Designing an antibody against a Bradyrhizobium winged helix protein

The target is a winged helix DNA-binding domain-containing protein from Bradyrhizobium, possibly just one domain of it. Its sequence is: MTDNTAPFAHLGLERAIALRWTLRDIKAKRLKLSPVSAGDLNILTELGLIEMRDDVPVLTNAGHAVLD

The site centers on a helix that includes Ala38, Asn42, Ile43, Thr45 and Glu46, flanked by a loop carrying His10 and Leu11 and a strand carrying Glu51.

The binder is an antibody Fv with these starting sequences: VH: EVQLVQSGGGLVKPGGSLRLSCAASGITSSNPAMSWVRQAPGKGLEWVSVIYSSGNTYYADSVKGRFTISRDNSKNTLYLQMNSLRAEDTAVYYCARRGDPYNPFQGFAYWGQGTLVTVSS VL: DIQMTQSPSSLSASVGDRVTITCRASQSIESFLNWYQQKPGKAPKLLIYAASTLQSGVPSRFSGSGSETEFTLTISSLHPDDFATYYCQQSLSPSSRTFGQGTKVEIK

Backbone model:
Amino acid sequence: MTDNTAPFAHLGLERAIALRWTLRDIKAKRLKLSPVSAGDLNILTELGLIEMRDDVPVLTNAGHAVLD
Amino acid sequence: EVQLVQSGGGLVKPGGSLRLSCAASGITSSNPAMSWVRQAPGKGLEWVSVIYSSGNTYYADSVKGRFTISRDNSKNTLYLQMNSLRAEDTAVYYCARRGDPYNPFQGFAYWGQGTLVTVSS
Amino acid sequence: DIQMTQSPSSLSASVGDRVTITCRASQSIESFLNWYQQKPGKAPKLLIYAASTLQSGVPSRFSGSGSETEFTLTISSLHPDDFATYYCQQSLSPSSRTFGQGTKVEIK
């Protein structure tokens, strides 16, 4: 990892923007209106940005840092 | 250039315990998810467990409650603590991870050499 | 858990043959499907990830296709080095990374 590389470096711009919005929806607990796809959950889990608590995604410290 | 070097296998009686280790060599600043995968003699691959960079862990139903995955980041080492071992746990155990820590789509590009665990009276 | 079923369980083929192996998922896995090759006594080797992306260093005679529930691995012209067992694996579920049962490719 380079010092200036965003965690979404292997993703296209559109996907990176969508995933940042998904993180915001998870943080705001808006998932009834904006359900998260299984693929997005997988990507965000693999990147260490979310974890599941009682089948509900929550942001990790790294996930919060992406939104700062 | 990451190598995964395994240790800790052997022969153990049913009900016994064993701890497997998987040491990563080659320097990395990331901490991607790491998994254990096993293969019984003459059988296919069976995913066993994963630990994510968050510390979150998951297990296959066949080992849940008996096996514990952990890692020590200061030693770049992955562990599998296996308790209450049964004959059906006899297998070669592999540690595995994706090659590119920034590519969440990649499968297991790095594998350890495998370590045999034999559970027999 | 997402179940992965490969077909055939085994096949016999000659050098130069086109070989196709199918993998079916019990539910949609989008394109989160990996293919591995394994030879006796060795760790598996990643061939293809994301259903169709060729891993670095893998010969171009290997290709993957499919999405959702049906996937194929194709070897366009079989080489002697390709006699091995092949596994698919779903990587959609973060809590379970299940493998297919394997397909053994043997010399005819």

Binder residues are marked HC (heavy chain) or LC (light chain) and numbered sequentially along each chain; unmarked residues belong to the target. All structures and binding changes here are computed, not measured. Each mutant is built on and compared with the baseline, the best design up to that point.

In terms of predicted binding, is HC Tyr52Gln + HC Asn103His an improvement or a regression over the baseline? A large regression. In the baseline, HC Tyr52 rests against Thr45 and Glu46, and HC Asn103 against His10. The mutant cannot be placed reliably on the target, so its contacts offer no explanation and neither replacement can be singled out.

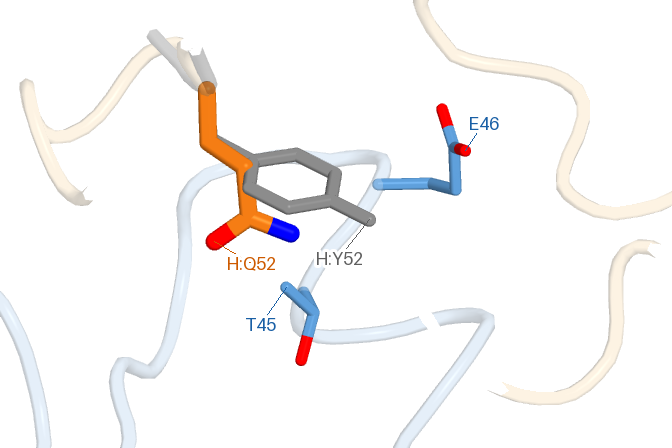
HC Tyr52Gln near Thr45 and Glu46, laid onto the baseline pose, with the old side chain gray, the new one orange and target residues blue. Here and below, any dashes link polar atoms that lie close in one sampled model; some don't hold up in repeat predictions, and the text doesn't count them.

Is predicted binding lower or higher after HC Asp100Ser + LC Leu92Asp? Much lower. HC Asp100 hydrogen-bonds to His10 in the baseline, while LC Leu92 lies against Ala38. Shortening the first and putting a charge on the second could each be costly, but the mutant's pose is too uncertain to tell.

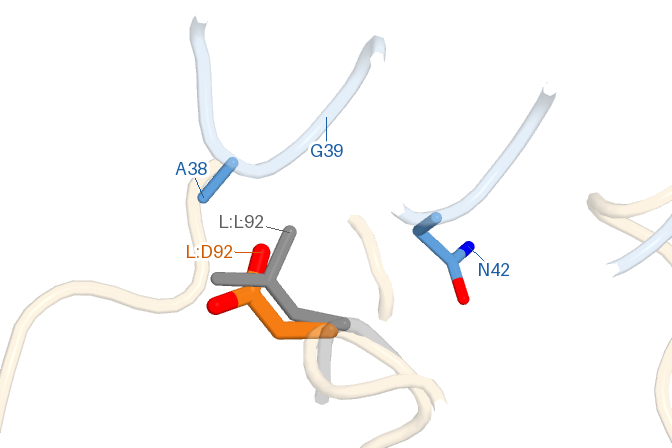
LC Leu92Asp near Ala38, Gly39 and Asn42, laid onto the baseline pose.

Does HC Tyr58Ser + LC Leu92Ala hurt binding? Yes, it is predicted to. HC Tyr58 only grazes Met52, and serine loses even that. At LC 92, alanine merely brushes Ala38 and Asn42. LC Pro94 gains contact with Asn42, but this apparently cannot make up for two smaller side chains.

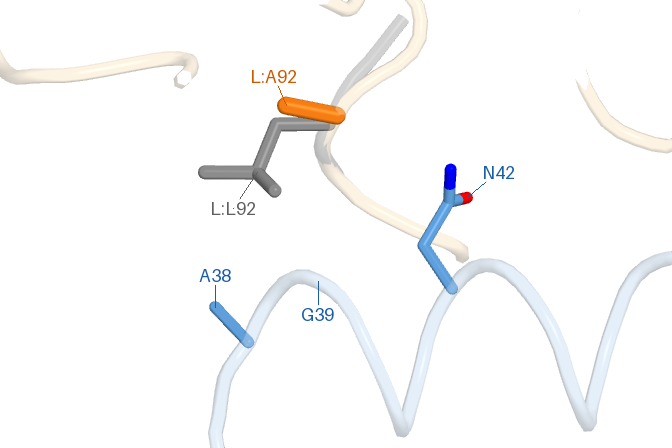
LC Leu92Ala with Ala38, Gly39 and Asn42.

What is your best estimate: does LC Leu92Ile + LC Pro94Phe strengthen, weaken or preserve binding? It strengthens it, by the computed estimate. LC Ile92 keeps the Ala38 contact. Where LC Pro94 reaches only Thr45, phenylalanine spans Leu41, Thr45 and Met52, plausibly burying more nonpolar surface. HC Asn56 also trades its Glu51 contact for a hydrogen bond to the Met52 backbone, and HC Arg98 settles against Glu46. Both replacements enter the baseline.

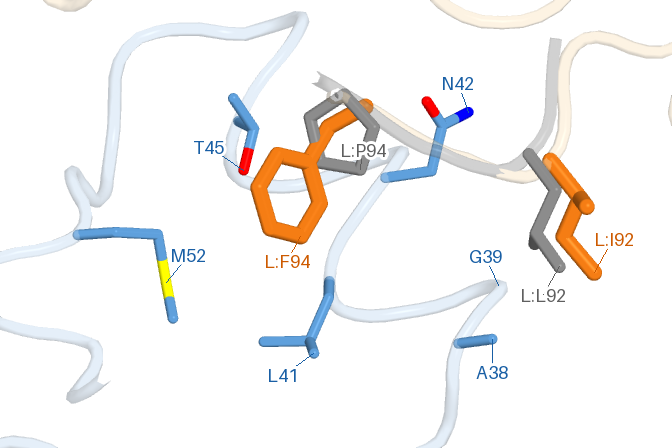
LC Leu92Ile + LC Pro94Phe with Ala38, Leu41, Thr45 and Met52.

Does HC Phe105Ala reduce binding? No, predicted binding holds. Alanine gives up the ring's contacts with Leu11 and Ile43, and HC Arg98 no longer nestles against Glu46. The contacts do not explain why this costs so little, but it shows that a visible contact need not be essential. The baseline keeps HC Phe105.

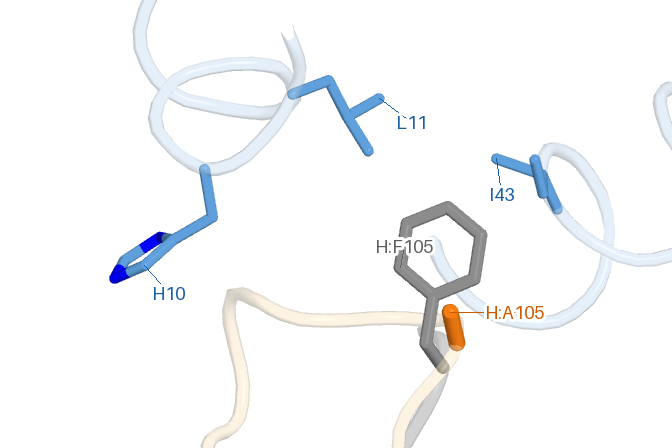
HC Phe105Ala with His10, Leu11 and Ile43.

Is HC Ala33His + HC Ser53Asn an improvement or a regression in predicted binding? Neither; it performs on par. HC His33 turns a faint contact with Glu46 into a hydrogen bond, while HC Asn53 loses the serine's light touch on Gly48. Glu46 also gains HC Pro104 as a neighbor and loses HC Tyr52. Since it already pairs with HC Arg98 and LC Arg97, another polar partner may add little. Neither replacement is kept.

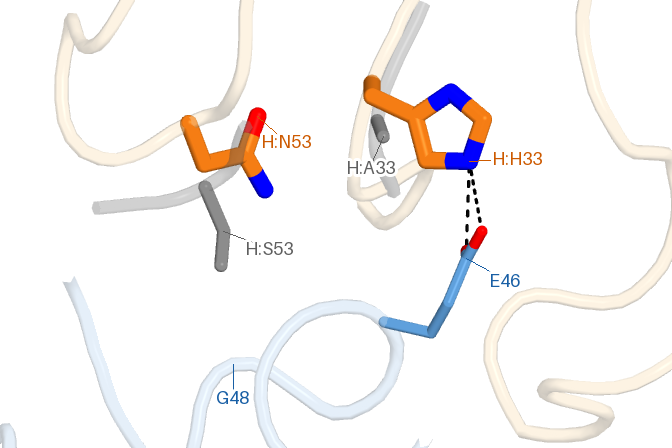
HC Ala33His + HC Ser53Asn with Glu46 and Gly48.

Is modelled binding lower or higher after HC Tyr102Gly? Higher. In the current baseline, the tyrosine only skims Pro7, His10 and Leu47. With glycine, the backbone hydrogen-bonds to His10, as it does in the starting design. Removing a bulky, little-used ring may let the loop settle more comfortably. HC Gly102 joins the baseline.

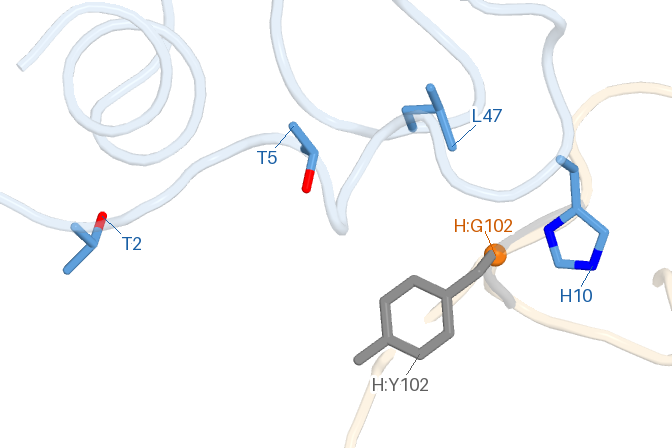
HC Tyr102Gly with Thr2, Thr5, His10 and Leu47.

Does HC Ser54Arg + LC Arg97Glu hurt binding? Yes, severely, in the prediction. HC Arg54 turns the serine's contact with Glu51 into a salt bridge and reaches Gly48 and Thr60. However, LC Glu97 forfeits the arginine's hydrogen bond to Asn42 and salt bridge with Glu46. Hydrogen bonds from HC Asn56, HC Arg98 and HC Asp100 also disappear. A negative charge near Glu46 is the likely culprit, though it is not tested alone.

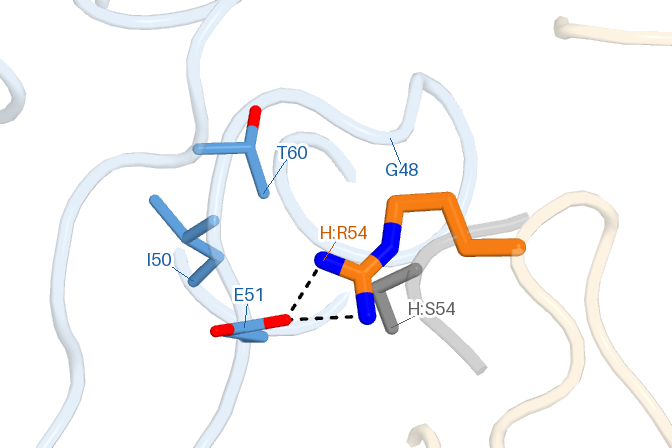
HC Ser54Arg with Gly48, Ile50, Glu51 and Thr60.

Would you expect HC Tyr52His + HC Pro104Val to strengthen, weaken or preserve binding? It preserves it, by this estimate. HC His52 keeps Thr45 but lets go of Glu46, which HC Val104 picks up alongside the proline's partners, Ile43 and Leu47. HC Asn103 slips off His10. Gains and losses seem to balance, and the baseline stands.

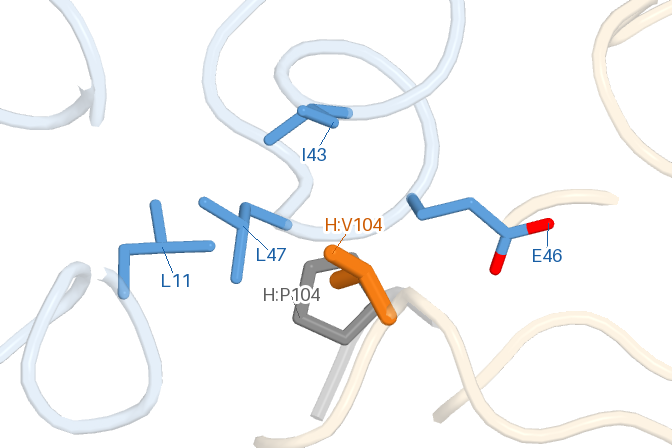
HC Pro104Val with Leu11, Ile43, Glu46 and Leu47.

Does HC Tyr52His + HC Ser54Tyr reduce binding? No, it is predicted to increase it. HC His52 again sits against Thr45 alone. HC Tyr54 extends the serine's Glu51 contact across Gly48 and Thr60, and LC Glu30 gains a salt bridge with Arg15. The histidine brings no net gain in the previous pairing, which suggests that the broad ring at HC 54 matters more. Both replacements are carried forward.

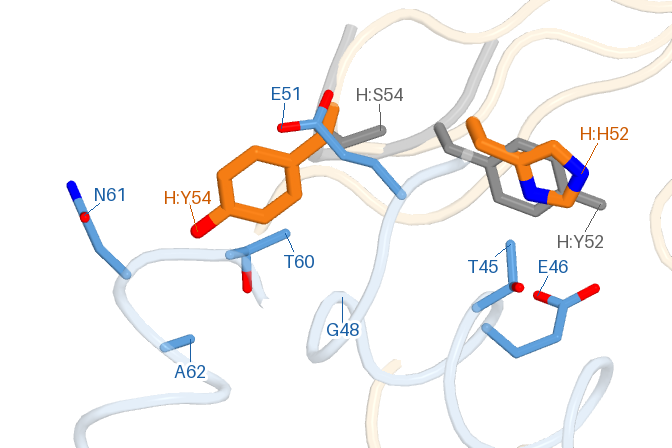
HC Tyr52His + HC Ser54Tyr with Thr45, Glu46, Gly48, Glu51 and Thr60.

For predicted binding, is HC Tyr58Arg + LC Ser93Lys an improvement or a regression? A large regression. HC Arg58 exchanges a marginal Met52 contact for a salt bridge with Asp55. LC Lys93, like the serine, hardly reaches Asn42, while LC Phe94 gains contact there. These contacts leave the drop unexplained; a new salt bridge is no guarantee of a better design.

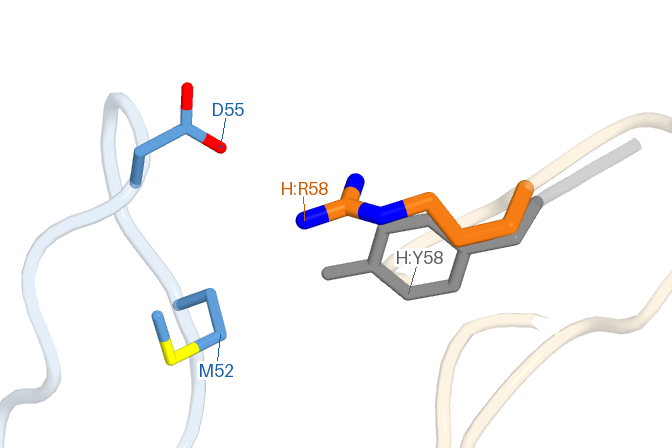
HC Tyr58Arg with Met52 and Asp55.

Is predicted binding lower or higher after HC His52Lys + LC Ile92Gln? Lower. HC Lys52 keeps Thr45 and adds a salt bridge with Glu46. But where LC Ile92 now covers Ala38 and Gly39, glutamine holds only Ala38, and LC Phe94 loses Thr45. The lost nonpolar contact may outweigh the extra charge pair.

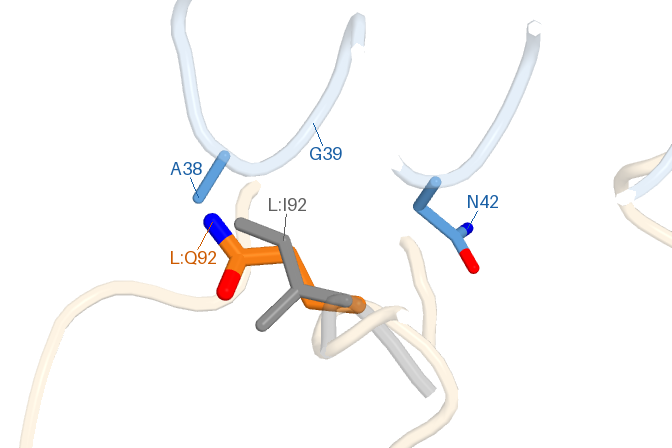
LC Ile92Gln with Ala38, Gly39 and Asn42.

Does LC Arg97Lys hurt binding? No, predicted binding is essentially unchanged. Lysine reproduces both the hydrogen bond to Asn42 and the salt bridge with Glu46, suggesting that either long, positively charged side chain can do this job. The baseline retains arginine.

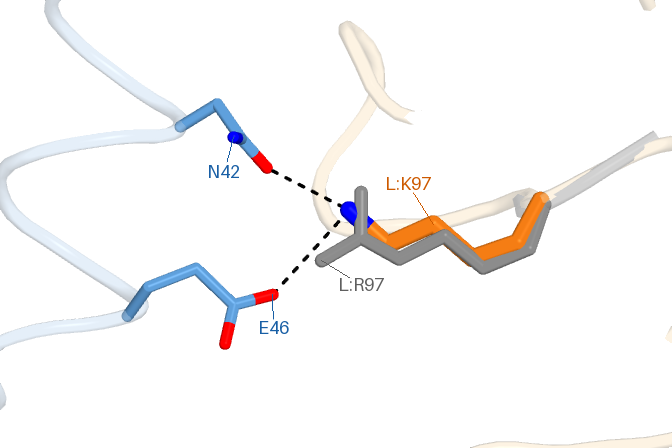
LC Arg97Lys with Asn42 and Glu46.

By your estimate, does HC Arg98Lys + LC Arg97Pro strengthen, weaken or preserve binding? It weakens it, according to the prediction. HC Lys98 keeps the Glu46 salt bridge but loses the arginine's close fit and its hydrogen bond to that residue's backbone. LC Pro97 holds neither Asn42 nor Glu46, although LC Phe94 picks up Asn42. The thinner polar network probably accounts for the decline.

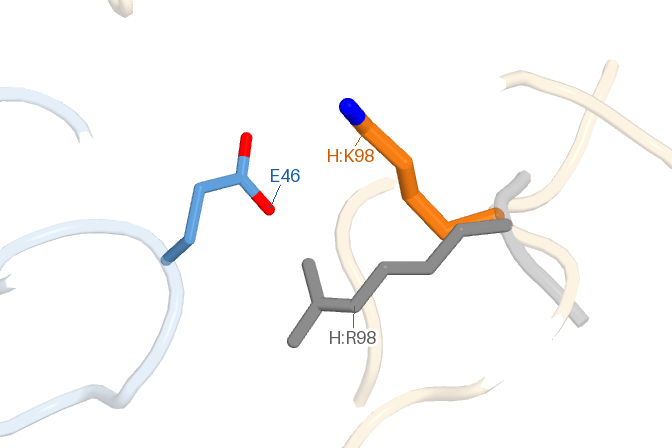
HC Arg98Lys with Glu46.

Does HC Tyr54Phe + HC Phe105Ser reduce binding? Yes, predicted binding falls sharply. Lacking the hydroxyl, HC Phe54 keeps Glu51 but shifts from Gly48 and Thr60 to Thr45 and Ile50. HC Ser105 loses Leu11 and Ile43. Since alanine is tolerated at HC 105 in an earlier baseline, lost bulk alone seems an unlikely cause. The shifted ring or a polar serine beside nonpolar residues could be responsible.

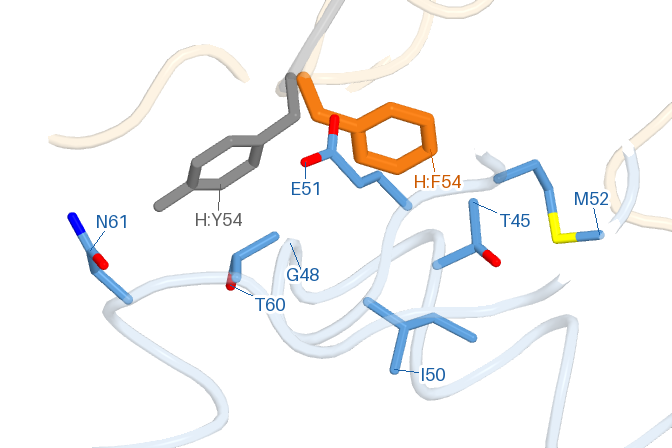
HC Tyr54Phe with Thr45, Gly48, Ile50, Glu51 and Thr60.

Is HC Tyr54Trp + HC Pro104Arg a predicted improvement or regression? A large regression. In the baseline, HC Tyr54 fits along Gly48, Glu51 and Thr60, and HC Pro104 against Ile43 and Leu47. A larger ring may crowd the first patch, and a long, charged arginine may suit the second poorly. With no dependable pose for the mutant, both ideas remain conjecture.

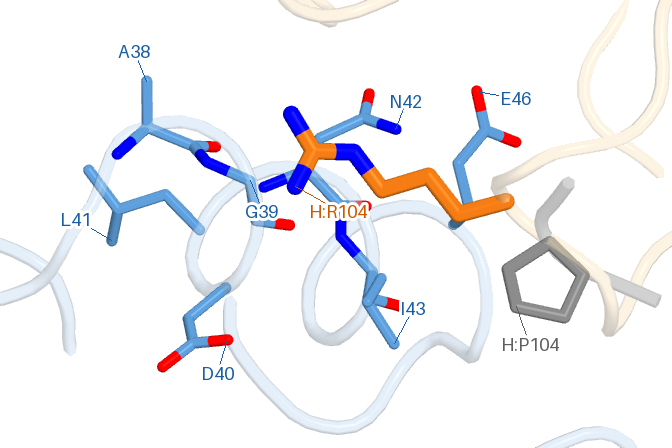
HC Pro104Arg near Asn42, Ile43 and Glu46, laid onto the baseline pose.

The best design overall carries HC Tyr52His + HC Ser54Tyr + HC Tyr102Gly + LC Leu92Ile + LC Pro94Phe. It is predicted to bind far better than the starting design, with a confidently modelled interface. Its sequences are: VH: EVQLVQSGGGLVKPGGSLRLSCAASGITSSNPAMSWVRQAPGKGLEWVSVIHSYGNTYYADSVKGRFTISRDNSKNTLYLQMNSLRAEDTAVYYCARRGDPGNPFQGFAYWGQGTLVTVSS VL: DIQMTQSPSSLSASVGDRVTITCRASQSIESFLNWYQQKPGKAPKLLIYAASTLQSGVPSRFSGSGSETEFTLTISSLHPDDFATYYCQQSISFSSRTFGQGTKVEIK

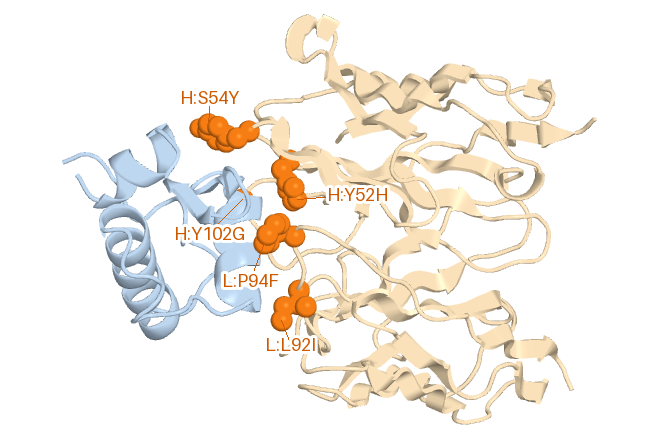
The final complex, with the target pale blue, the binder pale orange and side chains that differ from the start as orange spheres.

What does this target want from a binder? The predictions favor positive charges around Glu46: arginine at HC 98, and arginine or lysine at LC 97, which also holds Asn42. Around that core, they favor isoleucine at LC 92 over Ala38 and Gly39, phenylalanine at LC 94 across Leu41, Thr45 and Met52, and tyrosine at HC 54 along Gly48, Glu51 and Thr60, with histidine at HC 52 on Thr45. Near His10, they favor glycine at HC 102, with HC Asp100 supplying a hydrogen bond. A compact nonpolar residue suits HC 104 against Ile43 and Leu47, and HC 105 tolerates alanine as well as phenylalanine.

The predictions disfavor mutants that remove the positive charge at LC 97, make LC 92 small or polar, or replace the tyrosine at HC 54 or HC 58, although all these changes come paired with others. They also caution against chasing salt bridges, since the mutants that add one through a new arginine or lysine all fare worse.